# Mutating a minibinder against a hydrogenase maturation protease

The target was a hydrogenase maturation protease from Methanomicrobiales.

Target sequence: MKMLLGIGNTLRRDDGAGNYIAHRMKETDWTAVDCGTVPENFTSVVRRNHPALLVFVDASRMGLSPGEFRRVGKEEIEDVSIGTHSLPLSHLIDFLADAAEEILFIGIEPEIVADGEGLSESVVEGAERLIEMLKKERVFDIEQLSLTRR

Starting binder sequence: HLSIAEQILRKRYATMFFYYLVDYAGIDDLDSDDYEEDFEELKELQENNDEATDEFLKFLEKLGIKMTKEELKELAKEVLEEVKEEAKKAKQ

In silico complex, binder last:
Amino acid sequence: MKMLLGIGNTLRRDDGAGNYIAHRMKETDWTAVDCGTVPENFTSVVRRNHPALLVFVDASRMGLSPGEFRRVGKEEIEDVSIGTHSLPLSHLIDFLADAAEEILFIGIEPEIVADGEGLSESVVEGAERLIEMLKKERVFDIEQLSLTRR
Amino acid sequence: HLSIAEQILRKRYATMFFYYLVDYAGIDDLDSDDYEEDFEELKELQENNDEATDEFLKFLEKLGIKMTKEELKELAKEVLEEVKEEAKKAKQ
Repeated sequence: MKMLLGIGNTLRRDDGAGNYIAHRMKETDWTAVDCGTVPENFTSVVRRNHPALLVFVDASRMGLSPGEFRRVGKEEIEDVSIGTHSLPLSHLIDFLADAAEEILFIGIEPEIVADGEGLSESVVEGAERLIEMLKKERVFDIEQLSLTRR
Repeated sequence: HLSIAEQILRKRYATMFFYYLVDYAGIDDLDSDDYEEDFEELKELQENNDEATDEFLKFLEKLGIKMTKEELKELAKEVLEEVKEEAKKAKQ
């Protein structure tokens, strides 16, 4: 059983990437949830489904070309977060550690984060490539983000 | 003397606690036809189930988040009323 939680704000241009991906994944064998900006509202849904694989998707500033996506380690999620005063997603992942066999976070690089609806062309193209990898169960082929220069 | 940001964050942790109790109660759908009975059960749990409350407080402590039992219950009560009001609107 595979579950995806899309996080984002559709009123902030590319910050709606997670929402977009969640909606696109609803027609697949994944259980996909558009969490908006409040993934903490959906922990009971995760626990009830007991997924073997839980994937979080959110727009992330990783220093990449727009539309590129990476798996991000739990300890680096806040480093690439574009939100302020948000519940740390690493804390939510810790809370759900016994609710899923595998938990992954995938960040997708935005082009435009500003008031407005609709994703940029580069982020739509990147999101569609990510969706195809998820549908083909190639999530572990996605490159891990490497934070060089420590 | 908590900042506005800290108050908002603490309420988000109380939301995690509320949905922990939803799972604990085995409630699938908070806006079902039985929603008022479900919210009475949740109110009872958050007021009286010290085991679940203490377990959640231990989780917060491991994260370095200090919140009293009284504070958690007060914020969870606020969350409960907000979620209940949303469920009521969904039935209209």

All structures and binding outcomes described here were predicted by computer rather than measured.

1. The first mutant carried the binder mutations Ile27→Arg and Phe56→Leu, and was predicted to bind far more loosely than the starting design. The backbone of loop residue Ile27 had hydrogen-bonded to target Arg48, while Phe56, in helix 3, had rested against target Phe95. The mutant could not be placed reliably on the target, so charge repulsion and lost aromatic contact were only possible explanations.

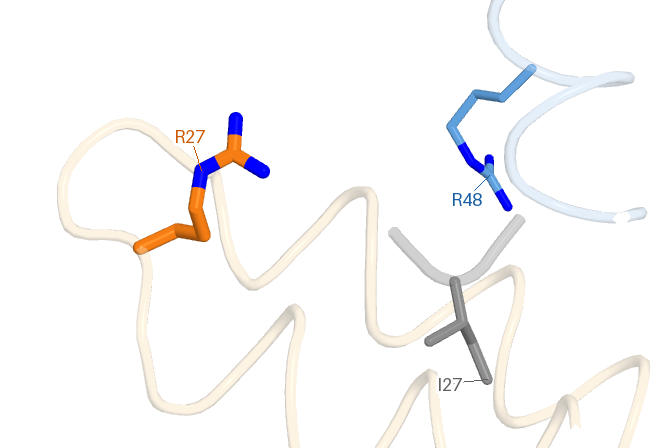
Ile27→Arg overlaid on the earlier pose near target Arg48, with the old side chain gray, the new one orange and the target's blue. Each close-up shows one of several predicted models, with close polar atoms joined by dashes; the text goes by what most predictions agree on, which may be fewer bonds.

2. With Asp28→Glu and Val83→Lys, predicted affinity increased. Asp28 had formed a salt bridge with target Arg48; the longer glutamate stayed against that arginine but made a backbone hydrogen bond instead. In helix 4, Lys83 just reached target Asn41, where valine had made no lasting contact. Neither mutation could be credited alone, and both were carried forward in the best design so far.

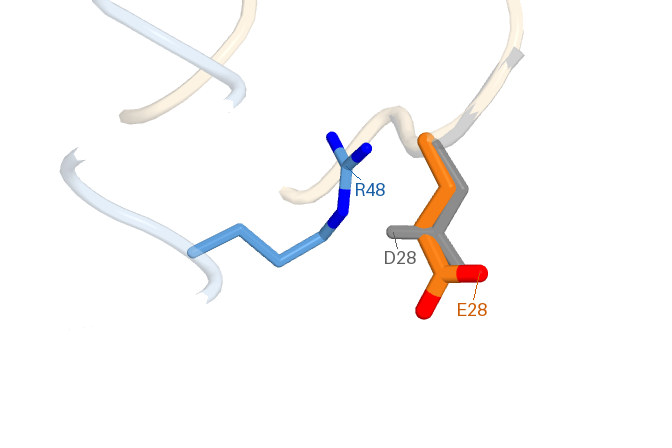
Asp28→Glu beside target Arg48.

3. Given Tyr13→Val and Leu63→Gln, the binder was expected to bind far less readily than the best design so far. Tyr13, in helix 1, had lain against target Leu87 and His91 and hydrogen-bonded to the histidine, whereas valine only grazed Leu87. Gln63 kept leucine's contact with target His91, hydrogen-bonded to it and reached target Asp94. Binder Ile65 also settled against His91, but these gains apparently could not replace the tyrosine.

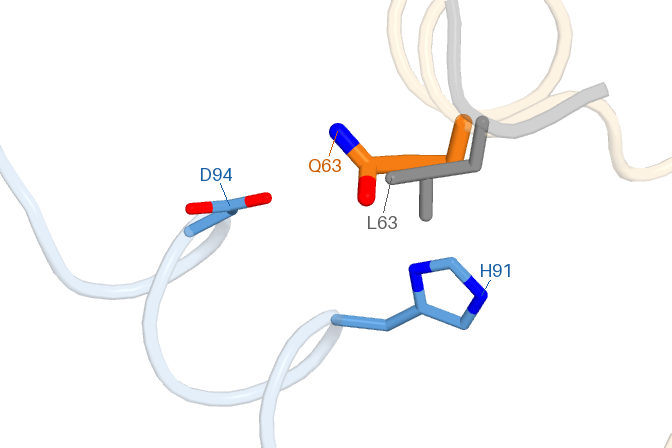
Leu63→Gln with target His91 and Asp94.

4. The binder with Tyr13→Asn and Tyr19→Gln fell far short of the best design so far in predicted binding. Tyr13 had covered target Leu87 and His91, and Tyr19 had covered target Asn41 and Ser44. No dependable bound arrangement emerged. Amides can hydrogen-bond but lack the broad face of a ring, which may have mattered at either site.

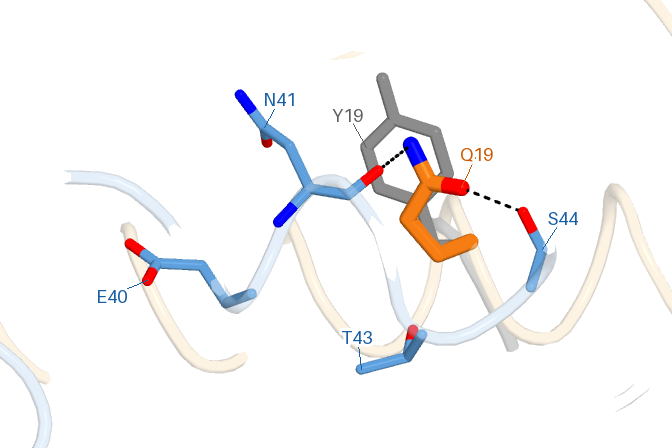
Tyr19→Gln with target Glu40, Asn41, Thr43 and Ser44.

5. Once Tyr19→Thr and Ile27→Gln were introduced, the modelled binder held the target far more loosely. Threonine hydrogen-bonded to target Thr43 but gave up the ring's contacts with target Asn41 and Ser44. Gln27 lost isoleucine's faint contact with target Arg48. Binder Val22 also came away from Ser44, although binder Lys83 gained a hydrogen bond to Asn41. The new polar bonds seemed a poor exchange for the lost packing.

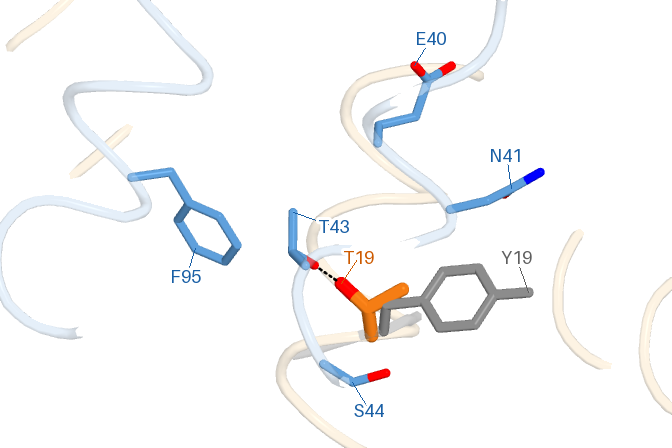
Tyr19→Thr near target Asn41, Thr43 and Ser44.

6. Predicted binding after Tyr20→Leu and Ile65→Val was stronger. Leucine, like tyrosine, sat against target Phe95, and loop position 65 still only brushed target His91. Binder Ala5 gained contact with target His85, while binder Arg12 lost a hydrogen bond to target Ser86. A wholly nonpolar side chain may suit Phe95 better here, but the contacts did not settle the cause. Both mutations joined Glu28 and Lys83 in the best design so far.

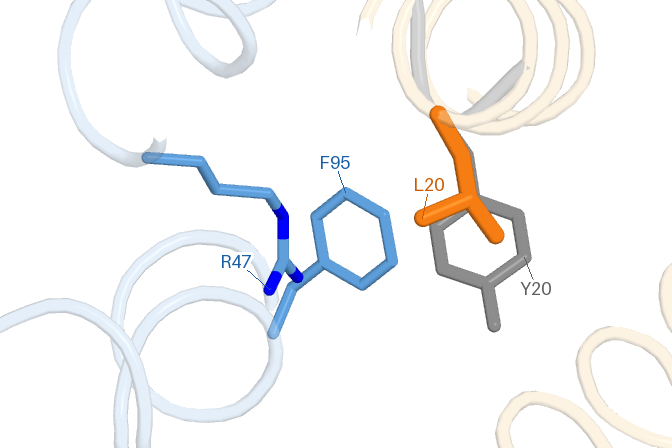
Tyr20→Leu with target Arg47 and Phe95.

7. The Asp23→Tyr and Glu70→Lys mutant was predicted to be a far looser binder than the best design so far. Asp23 had fitted against target Ser44 and Arg47, while Glu70 had no regular partner on the target. The mutant's position was too uncertain to assign new contacts. A bulky ring may have been hard to accommodate where a small acid had sat beside an arginine.

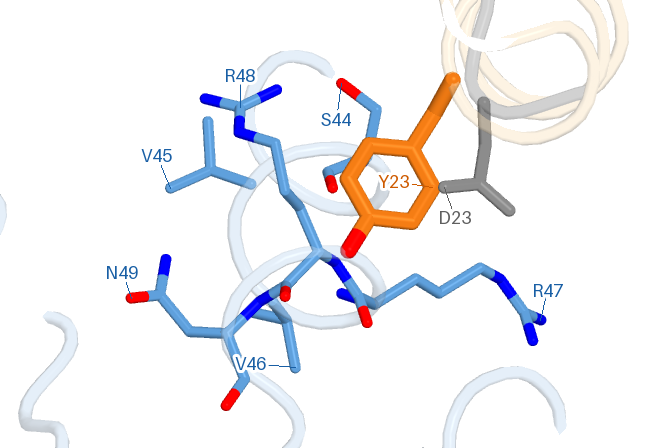
Asp23→Tyr overlaid on the earlier pose near target Ser44, Arg47 and Arg48.

8. With Ala5→Glu and Phe56→Glu, computed affinity decreased sharply. Ala5 had touched target His85, and Phe56 had met target Phe95. The complex could not be modelled with confidence. Burying a carboxylate against a nonpolar ring costs it its surrounding water, so Glu56 was a plausible cause, though Glu5 could also have contributed.

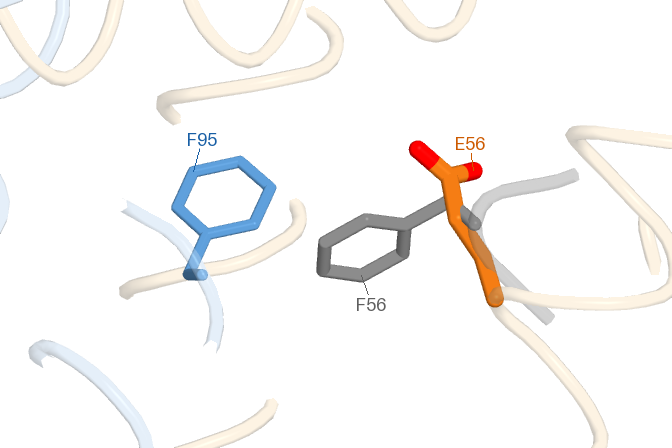
Phe56→Glu overlaid on the earlier pose beside target Phe95.

9. Carrying Arg12→Gln and Phe56→Gln, the binder was expected to engage the target much less readily. Arg12 had made a salt bridge with target Glu40 and a hydrogen bond to the backbone of target Thr37. Neutral Gln12 lost both, instead hydrogen-bonding to Glu40 and the backbone of target Leu87. Gln56 lost hold of target Phe95, which binder Phe17 now touched, and binder Met16 left Leu87. The missing charge, the missing ring or both probably accounted for the drop.

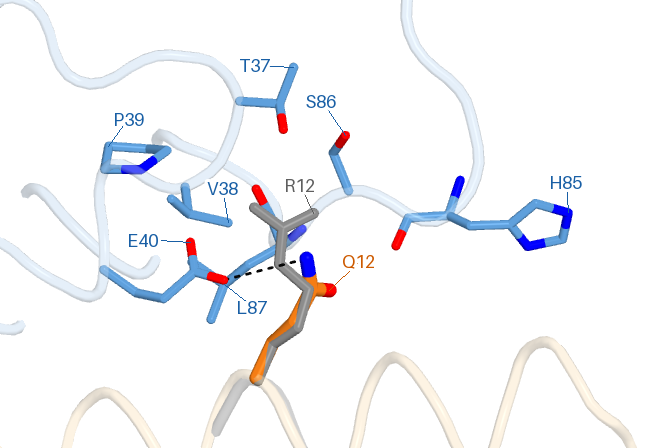
Arg12→Gln near target Thr37, Glu40, Ser86 and Leu87.

10. The binder with Tyr19→Gln and Leu80→Ile underperformed the best design so far in the predictions. Gln19 kept contact with target Asn41 and Ser44 and added hydrogen bonds to both, while position 80 stayed off the interface. Binder Asp23 gained a salt bridge with target Arg47, but binder Leu20 parted from target Phe95. Polar groups already bond well with water, which may explain why the added bonds did not compensate.

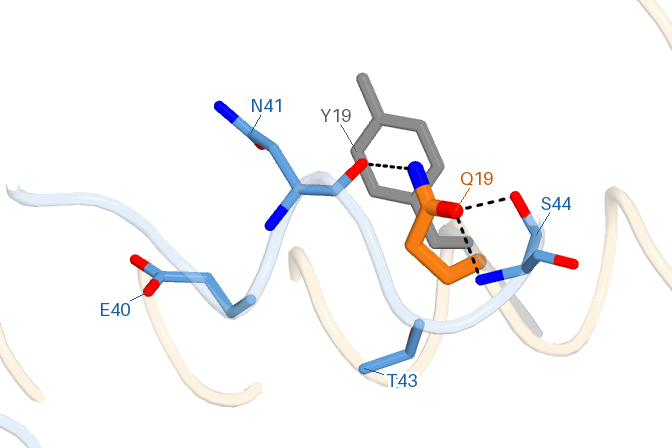
Tyr19→Gln among target Glu40, Asn41, Thr43 and Ser44.

11. Once Phe56→Met and Leu63→Tyr were in place, the binder was predicted to bind more loosely. Methionine preserved the contact with target Phe95, and Tyr63 stayed on target His91 while adding a hydrogen bond to target Asp94. However, binder Tyr13 no longer lay against His91, and binder Ala5 left target His85. The larger residue at position 63 may have displaced its neighbour, or flexible methionine may have been an imperfect substitute for a ring.

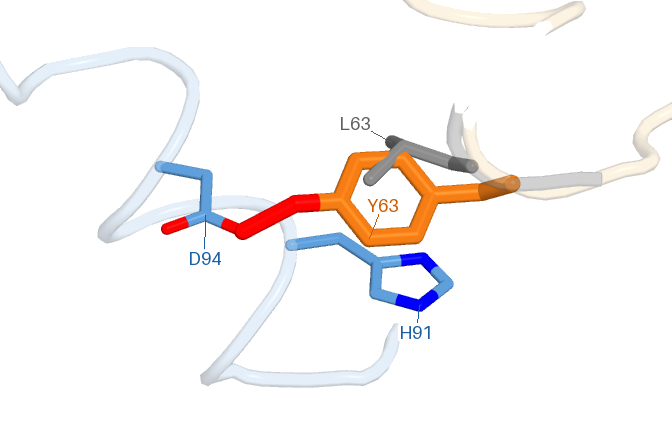
Leu63→Tyr with target His91 and Asp94.

12. Modelled binding after Met16→Trp and Asp23→Glu was much weaker. Tryptophan retained methionine's contacts with target Leu87, Leu92 and Phe95 and extended to target Glu40 and Thr43. Meanwhile, binder Arg12 and Thr15 lost their packing against Glu40, and binder Tyr19 left target Ser44. Glu23 kept Ser44 but lost target Arg47. The large indole appeared to make its contacts at its neighbours' expense.

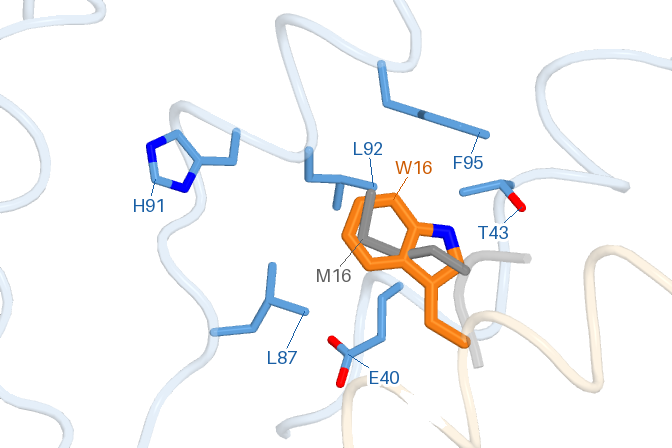
Met16→Trp near target Glu40, Thr43, Leu87, Leu92 and Phe95.

13. The Thr15→Asn and Glu28→Gln mutant was predicted to bind far more loosely than the best design so far. Thr15 had leaned on target Glu40, whereas asparagine hydrogen-bonded to target Asn41. Binder Met16 now touched Glu40, and binder Tyr19 lost target Ser44. Since Gln28 remained against target Arg48, the rearrangement around position 15 seemed the likelier cause.

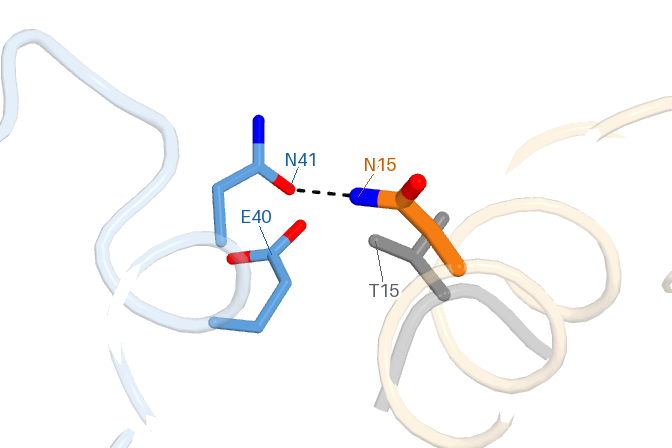
Thr15→Asn with target Glu40 and Asn41.

14. With Leu9→Met and Arg12→Leu, predicted affinity decreased greatly. Position 9 shifted from target Leu87 to target Pro88. Leu12 still touched target Glu40 and Leu87, but could supply neither arginine's salt bridge nor its hydrogen bond to the backbone of target Thr37. Binder Ala5 and Tyr13 also lost their packing against target His85 and His91, respectively. As with Gln12, merely filling the space beside Glu40 seemed insufficient.

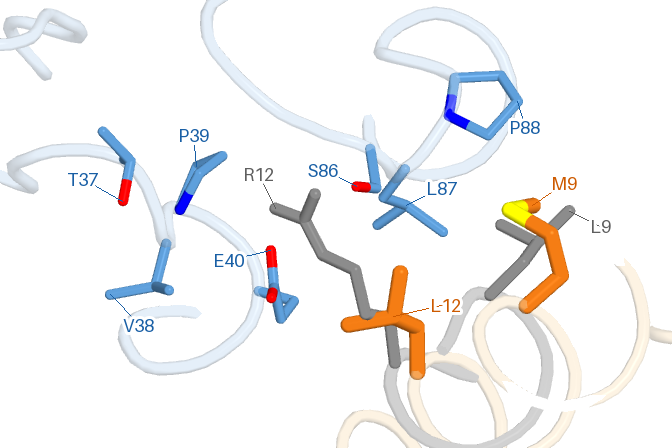
Arg12→Leu and Leu9→Met near target Thr37, Glu40, Leu87 and Pro88.

15. Given Glu28→Arg and Leu63→Met, the binder was expected to bind about as before. Arg28 stayed against target Arg48 despite bringing like charges together. Met63 kept the contact with target His91 and added one with target Asp94. Either both positions tolerated these changes or their effects cancelled, and neither mutation was carried forward.

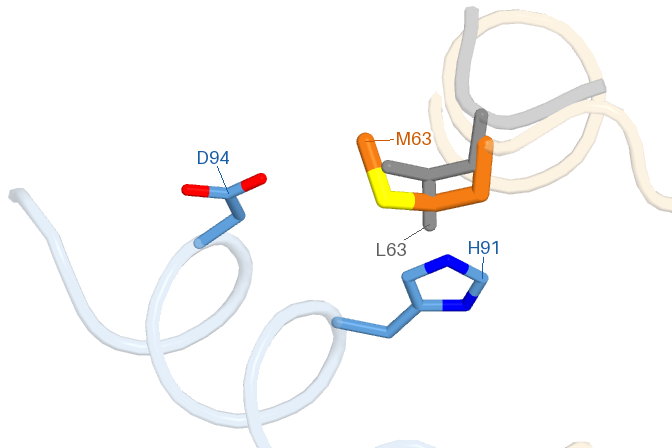
Leu63→Met with target His91 and Asp94.

16. The binder with Leu9→Glu and Glu28→Asp trailed the best design so far in computed binding. Glu9 lay against target Ser86 instead of target Leu87, and binder Ala5 lost target His85. Returning to Asp28 restored the salt bridge with target Arg48, and binder Arg12 regained its hydrogen bond to Ser86. Losing the nonpolar contact between the leucines probably hurt, though the reversal at position 28 may have shared the blame.

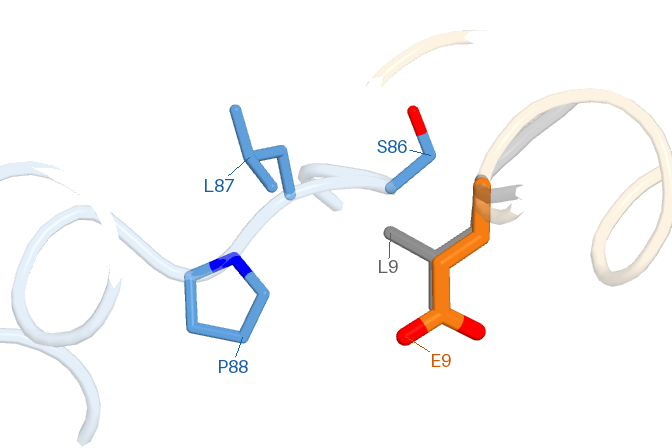
Leu9→Glu with target Ser86, Leu87 and Pro88.

17. Once Tyr19→Glu and Leu20→Tyr were made, the predicted grip on the target was far looser. Glu19 still touched target Asn41, but exchanged packing against target Ser44 for hydrogen bonds to it. The restored Tyr20 met target Phe95, as leucine had. Although that reversal could have contributed, every mutant with a smaller polar residue at position 19 had fared worse, suggesting that the ring itself mattered.

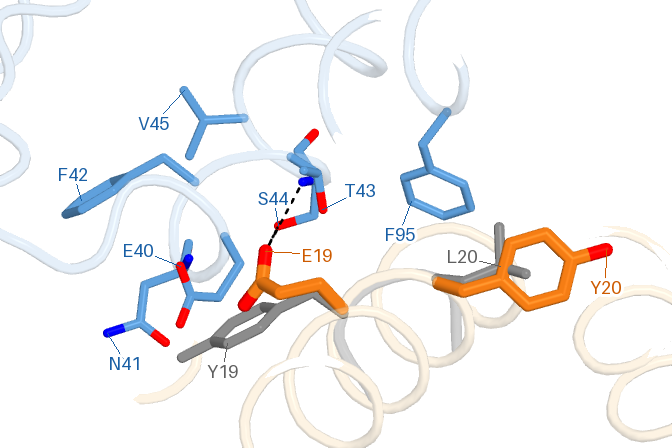
Tyr19→Glu and Leu20→Tyr near target Asn41, Ser44 and Phe95.

18. Predicted binding after Leu9→Ala and Met16→Ile was weaker. The short alanine touched target Ser86 rather than target Leu87, and binder Ala5 again left target His85. Ile16 preserved methionine's contacts with target Leu87, Leu92 and Phe95 and added target Glu40. Every replacement of Leu9 had lost its contact with Leu87, making that a reasonable explanation, although an effect of the branched isoleucine could not be excluded.

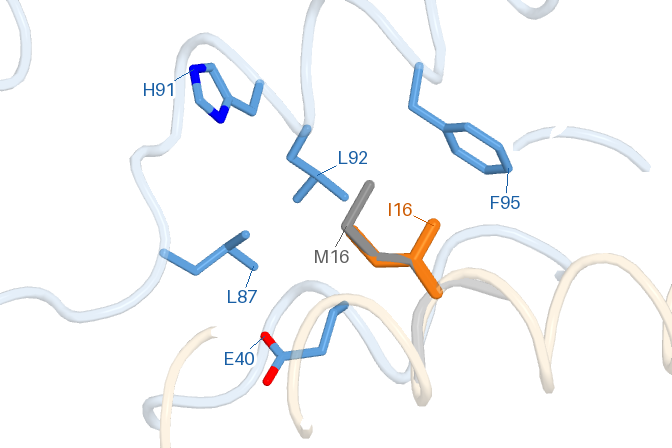
Met16→Ile near target Glu40, Leu87, Leu92 and Phe95.

The best design overall was mutant 6, which differed from the start by Tyr20→Leu, Asp28→Glu, Ile65→Val and Val83→Lys. It was predicted to bind far better than the starting design, and its interface was modelled with confidence.

Final binder sequence: HLSIAEQILRKRYATMFFYLLVDYAGIEDLDSDDYEEDFEELKELQENNDEATDEFLKFLEKLGVKMTKEELKELAKEVLEEKKEEAKKAKQ

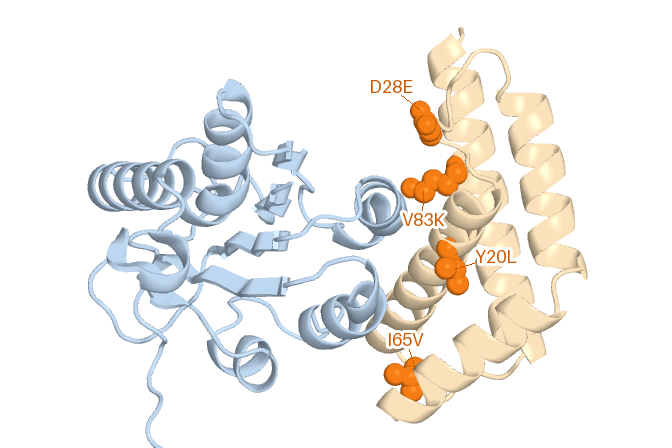
The final complex, with the target pale blue, the binder pale orange and side chains that differ from the start as orange spheres.

Because mutations came in pairs, the preferences of single positions remained inferences. The predictions favored an interface carried by binder helix 1 and supported by helix 3, with nonpolar side chains covering the target's Leu87, Leu92 and Phe95. On the binder, that meant leucine at 9 and 20, flexible methionine at 16 and phenylalanine at 56, alongside the unmutated Phe59. Target His91 was best served by binder Tyr13, with leucine or perhaps methionine at 63.

On the polar side of the site, the predictions favored binder Arg12 for its salt bridge to target Glu40, with Thr15 beside it. They also favored a tyrosine ring at binder position 19 across target Asn41 and Ser44, and a short acid at 23 beside target Arg47. Binder Glu28 suited target Arg48, although its charge did not appear essential. The changes to avoid were removing the charge of binder Arg12, adding bulk at 16 or 23, and trading aromatic or nonpolar packing at 9, 13, 19 or 56 for smaller or more polar side chains, even when these made new hydrogen bonds.